The target is a methionine ABC transporter ATP-binding protein from Bacteroidota, possibly just one domain of it: MDKEEVIVVENLYKSFGDLHILQGIDLKLHKGENLGILGKSGTGKSVLTKCIVRLIEPDAGKITILGEDVLACNATELNEVRKKIGYLFQGGALYDSMSVRENLHFPIRRTQFTDREHDSEELVEKALRSVGLLDAIDKMPSELSGGMKKRIALARALILQPEIILYDEPTTA

The starting design is a 66-residue minibinder: QYNPERRAEFDREVLGLPPSAMTPAELARALRRLARRRNVPIEIEEYGDIVLFASPGPRNLILAAQ

The predicted pose of the binder on its target:
Amino acid sequence: MDKEEVIVVENLYKSFGDLHILQGIDLKLHKGENLGILGKSGTGKSVLTKCIVRLIEPDAGKITILGEDVLACNATELNEVRKKIGYLFQGGALYDSMSVRENLHFPIRRTQFTDREHDSEELVEKALRSVGLLDAIDKMPSELSGGMKKRIALARALILQPEIILYDEPTTA
Amino acid sequence: QYNPERRAEFDREVLGLPPSAMTPAELARALRRLARRRNVPIEIEEYGDIVLFASPGPRNLILAAQ
Repeated sequence: MDKEEVIVVENLYKSFGDLHILQGIDLKLHKGENLGILGKSGTGKSVLTKCIVRLIEPDAGKITILGEDVLACNATELNEVRKKIGYLFQGGALYDSMSVRENLHFPIRRTQFTDREHDSEELVEKALRSVGLLDAIDKMPSELSGGMKKRIALARALILQPEIILYDEPTTA
Repeated sequence: QYNPERRAEFDREVLGLPPSAMTPAELARALRRLARRRNVPIEIEEYGDIVLFASPGPRNLILAAQ
């Protein structure tokens, strides 16, 4: 049975001066699959995930996401690919200057997923209901427990119903 | 067979591993041990200091643990 390939990374290289972080990485994510990336020091893992979405430009290799060659995309094409990816940043930090509502609207506005304000608010409310925190919609991050912050950050990452989730979480030492 | 509760427990335990204190071989062994305990099917590959593992899940997910 052929599994659909969702992400294919081929022979990926990345260096910062003499520091050779990625040295010929091959990676495949298939549909319905979770792929974990673990390793010492945390040096190559974030670089790898950021190269996959081209937040960091790799030196060599090929990256295919949902059939699109990411390194060959122009800005518009790349934005369309990124709409299908939920990237949970290091620590999943909410913007402290924004309410929960505003934090969840941010990815919708940034991607121009919809320019209809009514539809945007409906997405925000649905996302908060999915994590059981609709009643927190008007709270500021300073009013939230650590667990609530994590659930809301997850809701934010999922709000555009991405086909792919990249979860870049620090471990405790 | 996929079990969401056991999968969530596996993911939490993986995030609790101390990769800065473990070799790739030690990480791979720990992952296999955790997968057996939680009955999560797993495939593991090593690339230098990076360990990749794949398992069935409800979403197309890449999890990077620092």

The site centers on two target strands, one running from Glu33 to Leu38 and the other from Ile164 to Glu169. The binder's third strand (residues 60 to 65) forms backbone hydrogen bonds with both, and its second strand pairs with the Glu33 stretch. Side chains pack against hydrophobic target residues such as Leu35, Ile37, Leu38 and Leu166.

All structures and outcomes here are computed, and none has been checked by experiment. Each design edits the current lead, which at first is the starting binder.

We begin with S20K, F53V and N60W. Ser20 grazes the target's Lys40, Phe53 packs on Gly36 and Leu38, and Asn60 hydrogen-bonds to the backbone of Gly32 and Glu163. The thing to know about this trio is that it is predicted to weaken the interaction. No reliable pose emerges. Tryptophan may be too bulky for the asparagine's place, though any of the edits could be responsible.

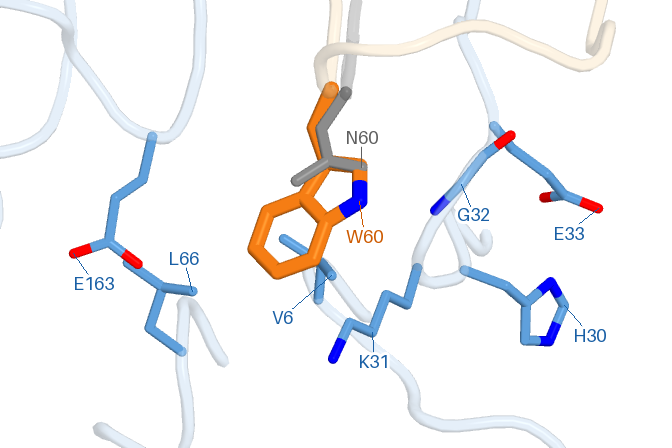
N60W near the target's Val6, Gly32 and Glu163, with the old side chain gray, the new one orange and target residues blue. Dashes in these pictures mark polar contacts in a single prediction; a bond that most other predictions lack is treated as absent in the text.

Next come I50V and F53K. Ile50 only brushes the target around Ile37 and Leu38, while Phe53 lies against Gly36 and Leu38. This pair is probably a looser binder than the current lead, and the model cannot place it with confidence. Glycine has no side chain, leaving a flat patch that a ring likely covers better than lysine, but I50V may contribute too.

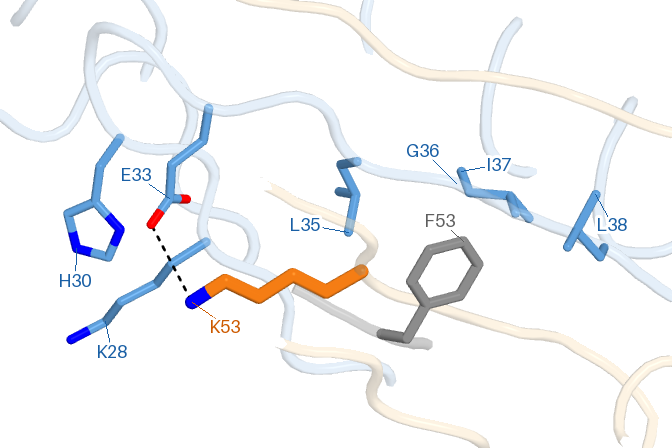
F53K beside the target's Leu35, Gly36 and Leu38.

R12P and I62L pair a helix edit with a strand edit. Arg12 has no lasting target contact, and Ile62 sits among the target's Leu35, Ile37 and Leu166. The variant shows improved predicted binding and becomes the current lead. Leu62 keeps the same partners, Pro12 packs on Tyr167 and Glu169, and the binder's Arg59 and Ala65 gain backbone bonds, while Arg7, Val14 and Pro19 lose contacts. The first helix seems to settle differently, though the credit cannot be divided between the edits.

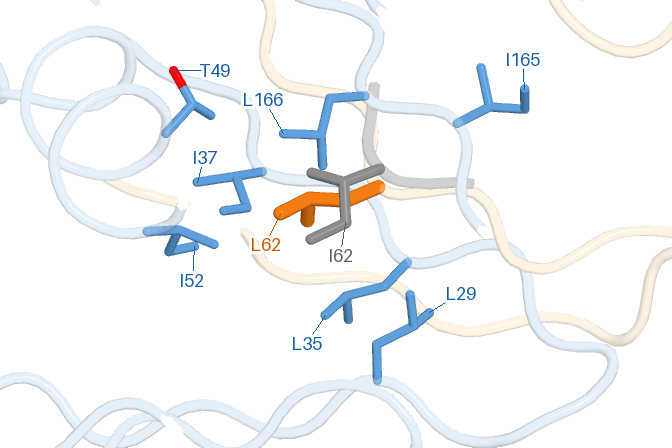
I62L among the target's Leu35, Ile37 and Leu166.

A64S adds a hydroxyl to an alanine whose backbone bonds to the target's Tyr167 and Glu169. This edit is predicted to weaken the interaction sharply, leaving no dependable pose. Serine could make the same backbone bonds, so the trouble may be a polar group in a tight space without a partner.

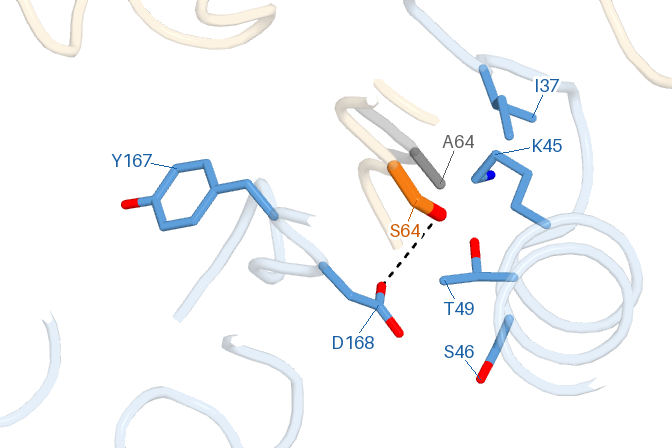
A64S near the target's Lys45, Tyr167 and Asp168.

P4E replaces a loop proline that rests on the target's Val131. The result is probably far looser than the current lead, with no convincing bound structure. Glutamate plausibly suits a hydrophobic neighbor poorly, and the loop also loses proline's rigidity.

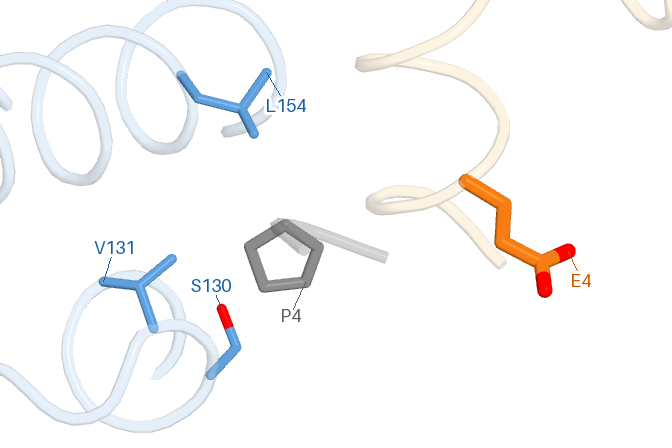
P4E, laid onto the earlier pose, near the target's Ser130, Val131 and Leu154.

L62M and L63P change neighbors in the third strand. Leu62 packs on the target's Leu35, Ile37 and Leu166, and Leu63 bonds to the backbone of Leu35 and Ile37. The variant shows greatly reduced predicted binding and no trustworthy pose. Proline lacks the amide hydrogen that strand pairing needs, making it the likelier culprit, although methionine is not tested alone.

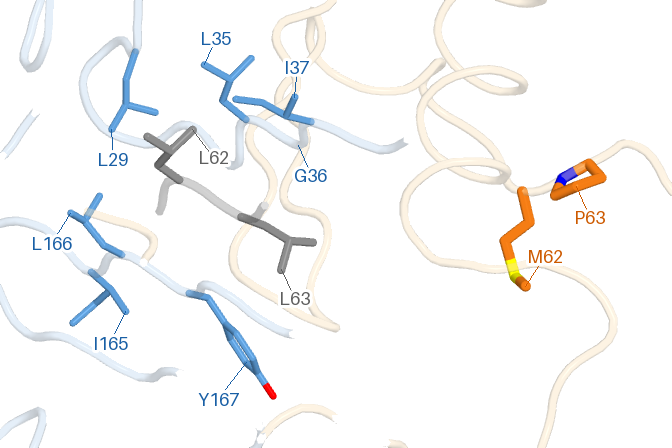
L62M and L63P, laid onto the earlier pose, by the target's Leu35, Ile37 and Tyr167.

F53D swaps the ring lying on the target's Gly36 and Leu38 for a short acid. On its own, this edit is predicted to weaken the interaction badly, and the model finds no firm placement. Valine, lysine and aspartate have now all appeared here in losing designs, which suggests that the patch wants a broad hydrophobic cover.

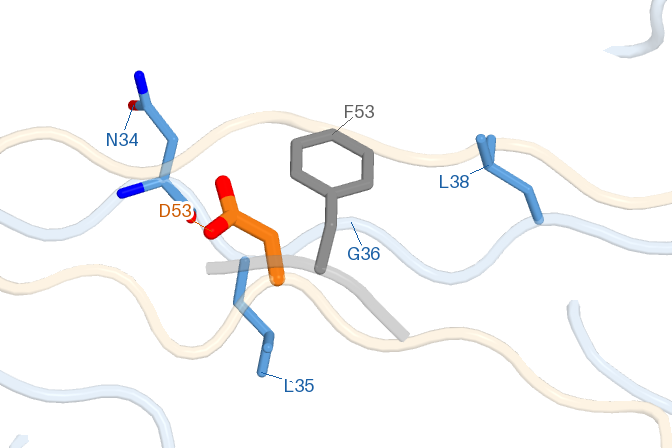
F53D, laid onto the earlier pose, against the target's Gly36 and Leu38.

A54R, L62E and A65D introduce three charges. Ala54 touches the target's Glu33, Leu62 fills the hydrophobic cluster, and Ala65 bonds to the backbone of Ile37 and Gly39. The combination is probably much looser than the current lead, and its pose is unresolved. Burying glutamate among leucines should be costly, and Asp65 may repel the target's Glu169. The arginine cannot be judged separately.

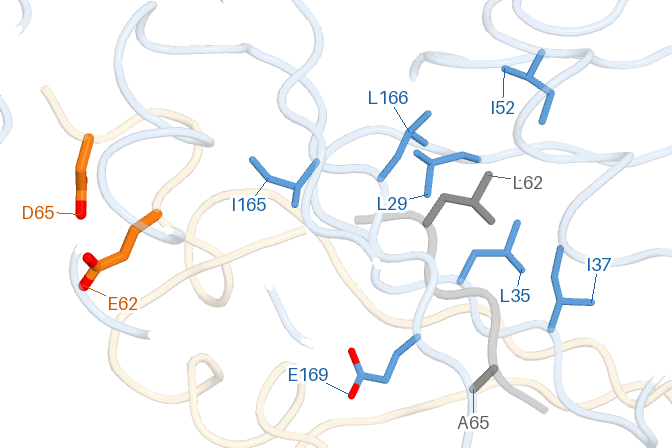
L62E and A65D, laid onto the earlier pose, near the target's Leu35, Ile37, Leu166 and Glu169.

L27T alters the binder's second helix, where Leu27 makes only glancing contact with the target's Leu38. The variant shows improved predicted binding and takes over as the current lead. Thr27 touches Leu38 just as lightly, so the contacts do not explain the gain.

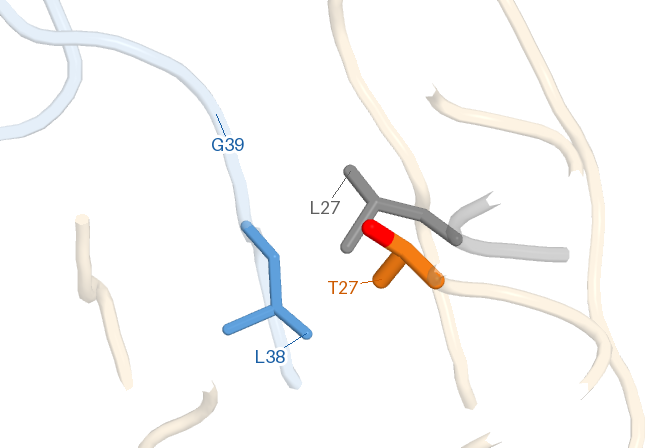
L27T near the target's Leu38 and Gly39.

I50R and G57H both add bulk. Ile50 skims the target's Ile37 and Leu38, and Gly57 makes a backbone bond to Gly32. Together they are predicted to weaken the interaction greatly, with no credible pose. The loop may need a backbone shape that glycine adopts easily, or arginine may fit poorly beside hydrophobic residues.

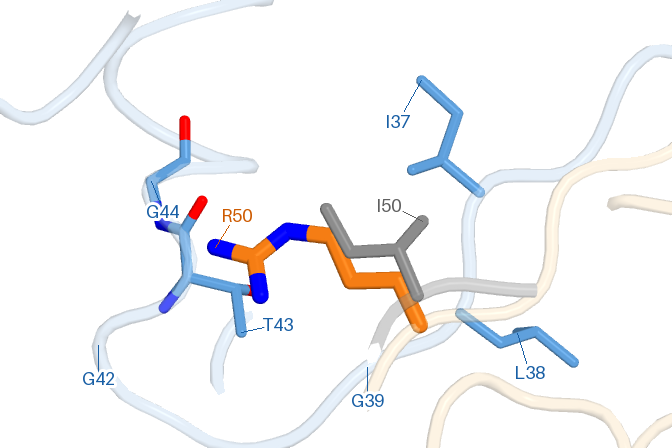
I50R, laid onto the earlier pose, near the target's Ile37, Leu38 and Thr43.

A65K lengthens a residue that holds the target's Ile37 and Gly39 through its backbone. It is probably tighter than the current lead, and it is carried forward. Lys65 keeps the Ile37 bond, drops the Gly39 bond and packs on Leu38, as the binder's Pro18 now does too. The long side chain likely adds packing, and its positive charge may suit the nearby Glu169.

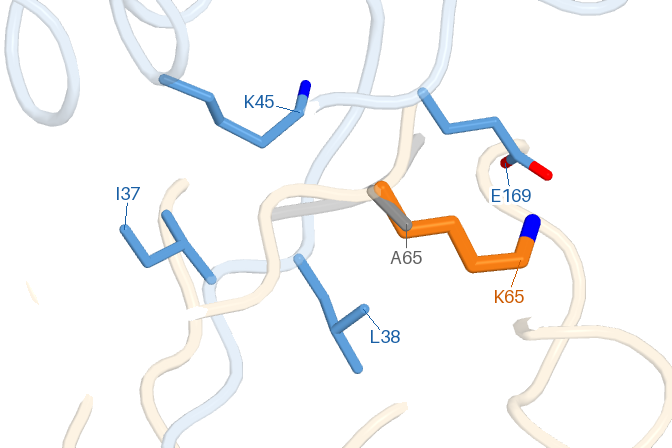
A65K with the target's Ile37, Leu38, Lys45 and Glu169.

A21L enlarges a loop residue at the fringe of the target's Lys40. The variant shows much weaker predicted binding. Leu21 makes no more contact than alanine did, while the binder's Pro12 loses Glu169 and its Gln66 loses Thr171. Those distant losses hint at a shift in how the binder sits.

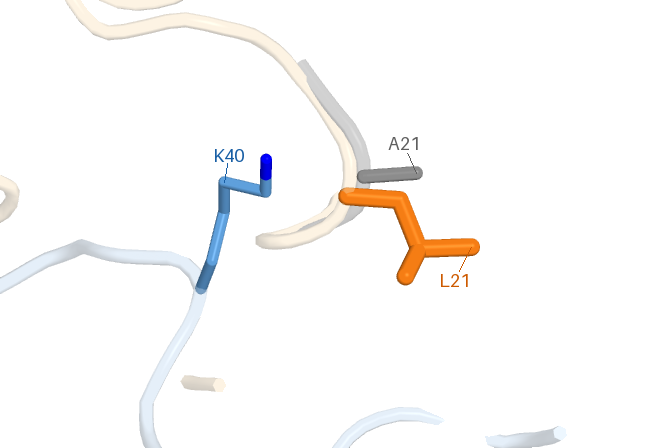
A21L beside the target's Lys40.

L62A trims the side chain nestled among the target's Leu35, Ile37 and Leu166. This single edit is predicted to weaken the interaction severely, and no stable placement is found. Alanine probably leaves a cavity, which suggests that backbone pairing needs hydrophobic filling to support it.

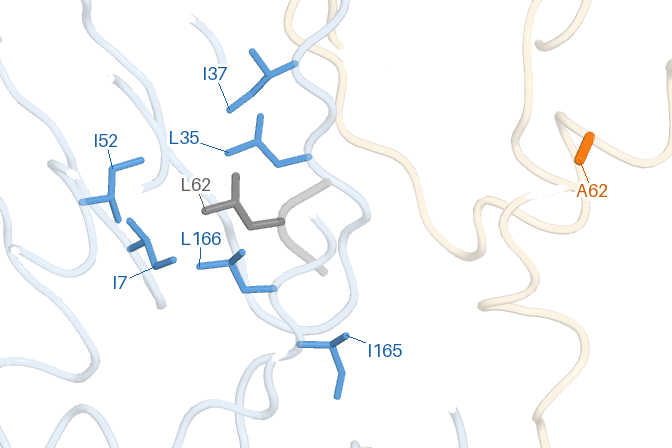
L62A, laid onto the earlier pose, among the target's Leu35, Ile37 and Leu166.

Y47L, L52A and N60H touch all three binder strands. Tyr47 contacts the target's Ile25 and Asp26, Leu52 packs on its Leu27 and Ile37, and Asn60 bonds to Gly32 and Glu163. The set is probably far looser than the current lead, with an uncertain pose. Two edits shrink packing side chains and the third disturbs a hydrogen-bonding one, so the blame could be shared.

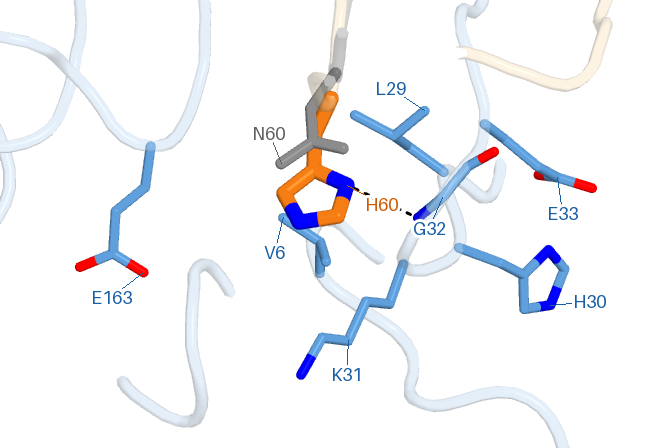
N60H near the target's Val6, Gly32 and Glu163.

S55G, R59A and L62I come next. Ser55 and Arg59 pair with the backbone of the target's Asn34 and Glu33 respectively, and Leu62 occupies the hydrophobic cluster. The variant shows greatly reduced predicted binding and cannot be placed reliably. Isoleucine packed here in the starting design, so suspicion leans toward a floppier strand at Gly55 or the loss of the arginine side chain.

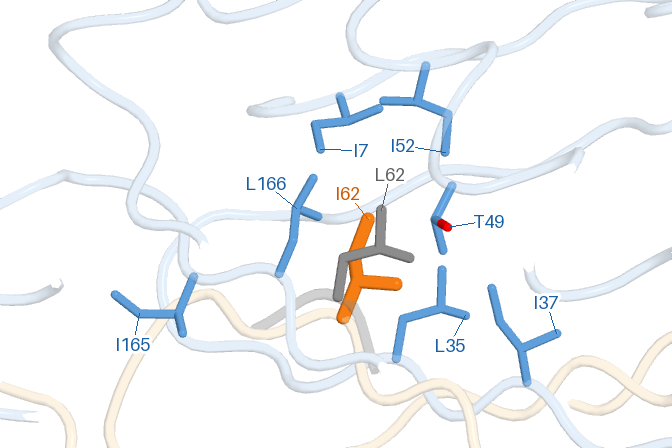
L62I among the target's Leu35, Ile37 and Leu166.

L15K, V51T and R59E each replace a residue with a differently charged or more polar one. Leu15 grazes the target's Asn34, Val51 bonds to the backbone of Leu38, and Arg59 to that of Glu33. The three are predicted to weaken the interaction heavily, leaving no clear pose. Both designs that remove Arg59 fare poorly, but other edits accompany each, so its importance remains a guess.

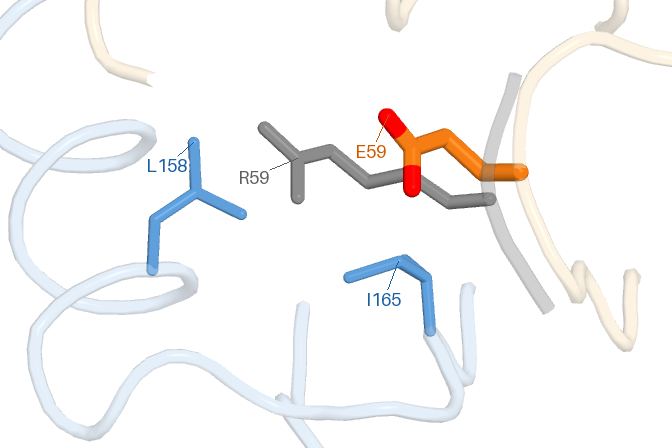
R59E near the target's Leu158 and Ile165.

A54Y and K65M replace the alanine against the target's Glu33 and the lysine against Leu38. This pair is probably much looser than the current lead, and the model settles on no pose. Tyrosine's rigid ring may crowd its site, while methionine keeps much of lysine's length but gives up the charge. Either could matter.

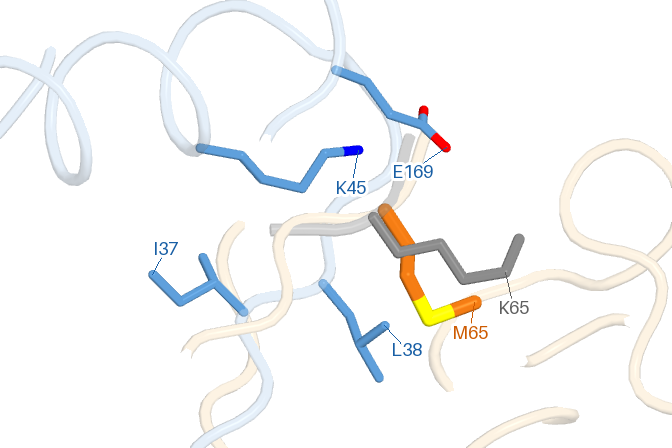
K65M with the target's Ile37, Leu38, Lys45 and Glu169.

L17F puts a ring on a loop residue that lightly touches the target's Leu38. The variant shows far weaker predicted binding. Phe17 finds no consistent contact, and although the binder's Leu15, Pro56 and Arg59 gain some, Pro12 loses Tyr167 and Glu169, and Gln66 loses Thr171. As with A21L, a larger loop residue seems to unsettle packing elsewhere.

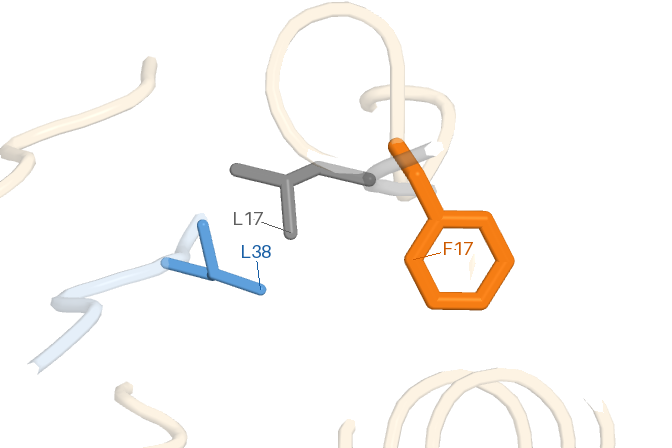
L17F near the target's Leu38.

R6Y, D11V and A54R arrive together. Arg6 has no regular target contact, Asp11 sits near the like-charged Glu169, and Ala54 touches Glu33. These edits are predicted to strengthen the interaction, giving a new current lead. Arg54 forms a salt bridge with the target's Glu33, bonds to the backbone of Lys28 and packs on Leu35. Val11 packs on Asn34, while Tyr6 stays out of steady contact. The binder's Pro12 moves from Tyr167 to Val131 and Arg151, and Leu15 picks up Leu154 as Phe10 loses contacts. Adding a charge pair and removing a repulsion could both help, though neither is isolated. A54R's earlier poor showing may therefore reflect the two acids that accompanied it.

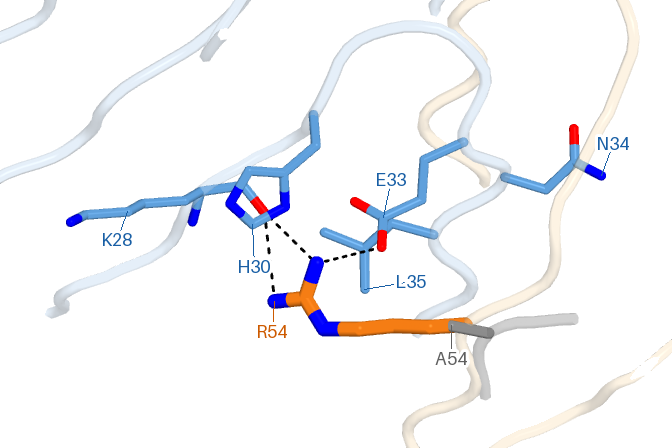
A54R, with the old binder laid onto the new pose, by the target's Lys28, Glu33 and Leu35.

That design is the best overall, carrying R6Y, D11V, R12P, L27T, A54R, I62L and A65K. It is predicted to bind far better than the start, with a confidently modelled interface: QYNPEYRAEFVPEVLGLPPSAMTPAETARALRRLARRRNVPIEIEEYGDIVLFRSPGPRNLLLAKQ

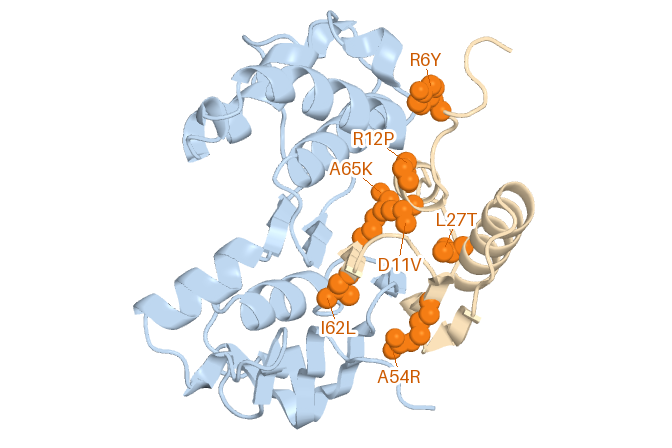
The final complex, with the target pale blue, the binder pale orange and the side chains that differ from the start as orange spheres.

For this target, the predictions favor a binder whose residues 51 to 55 and 60 to 65 pair, backbone to backbone, with the target's strands. Along them, they favor phenylalanine at 53 over Gly36 and Leu38, a full-sized aliphatic residue such as leucine at 62 against Leu35, Ile37 and Leu166, and a small alanine at 64. Asn60 and Arg59 look worth keeping, though neither was changed alone.

At the edges, the predictions favor positive side chains facing the target's acids: Arg54 for Glu33, and Lys65, which in the final model forms a salt bridge with Glu169 despite lying near the target's Lys150. Proline at 4, threonine at 27 and nonpolar residues at 11 and 12 complete the preferred set. They disfavor acids at hydrophobic contacts, a cavity at 62, a hydroxyl at 64, extra bulk at loop positions 17 and 21, and probably proline within the third strand.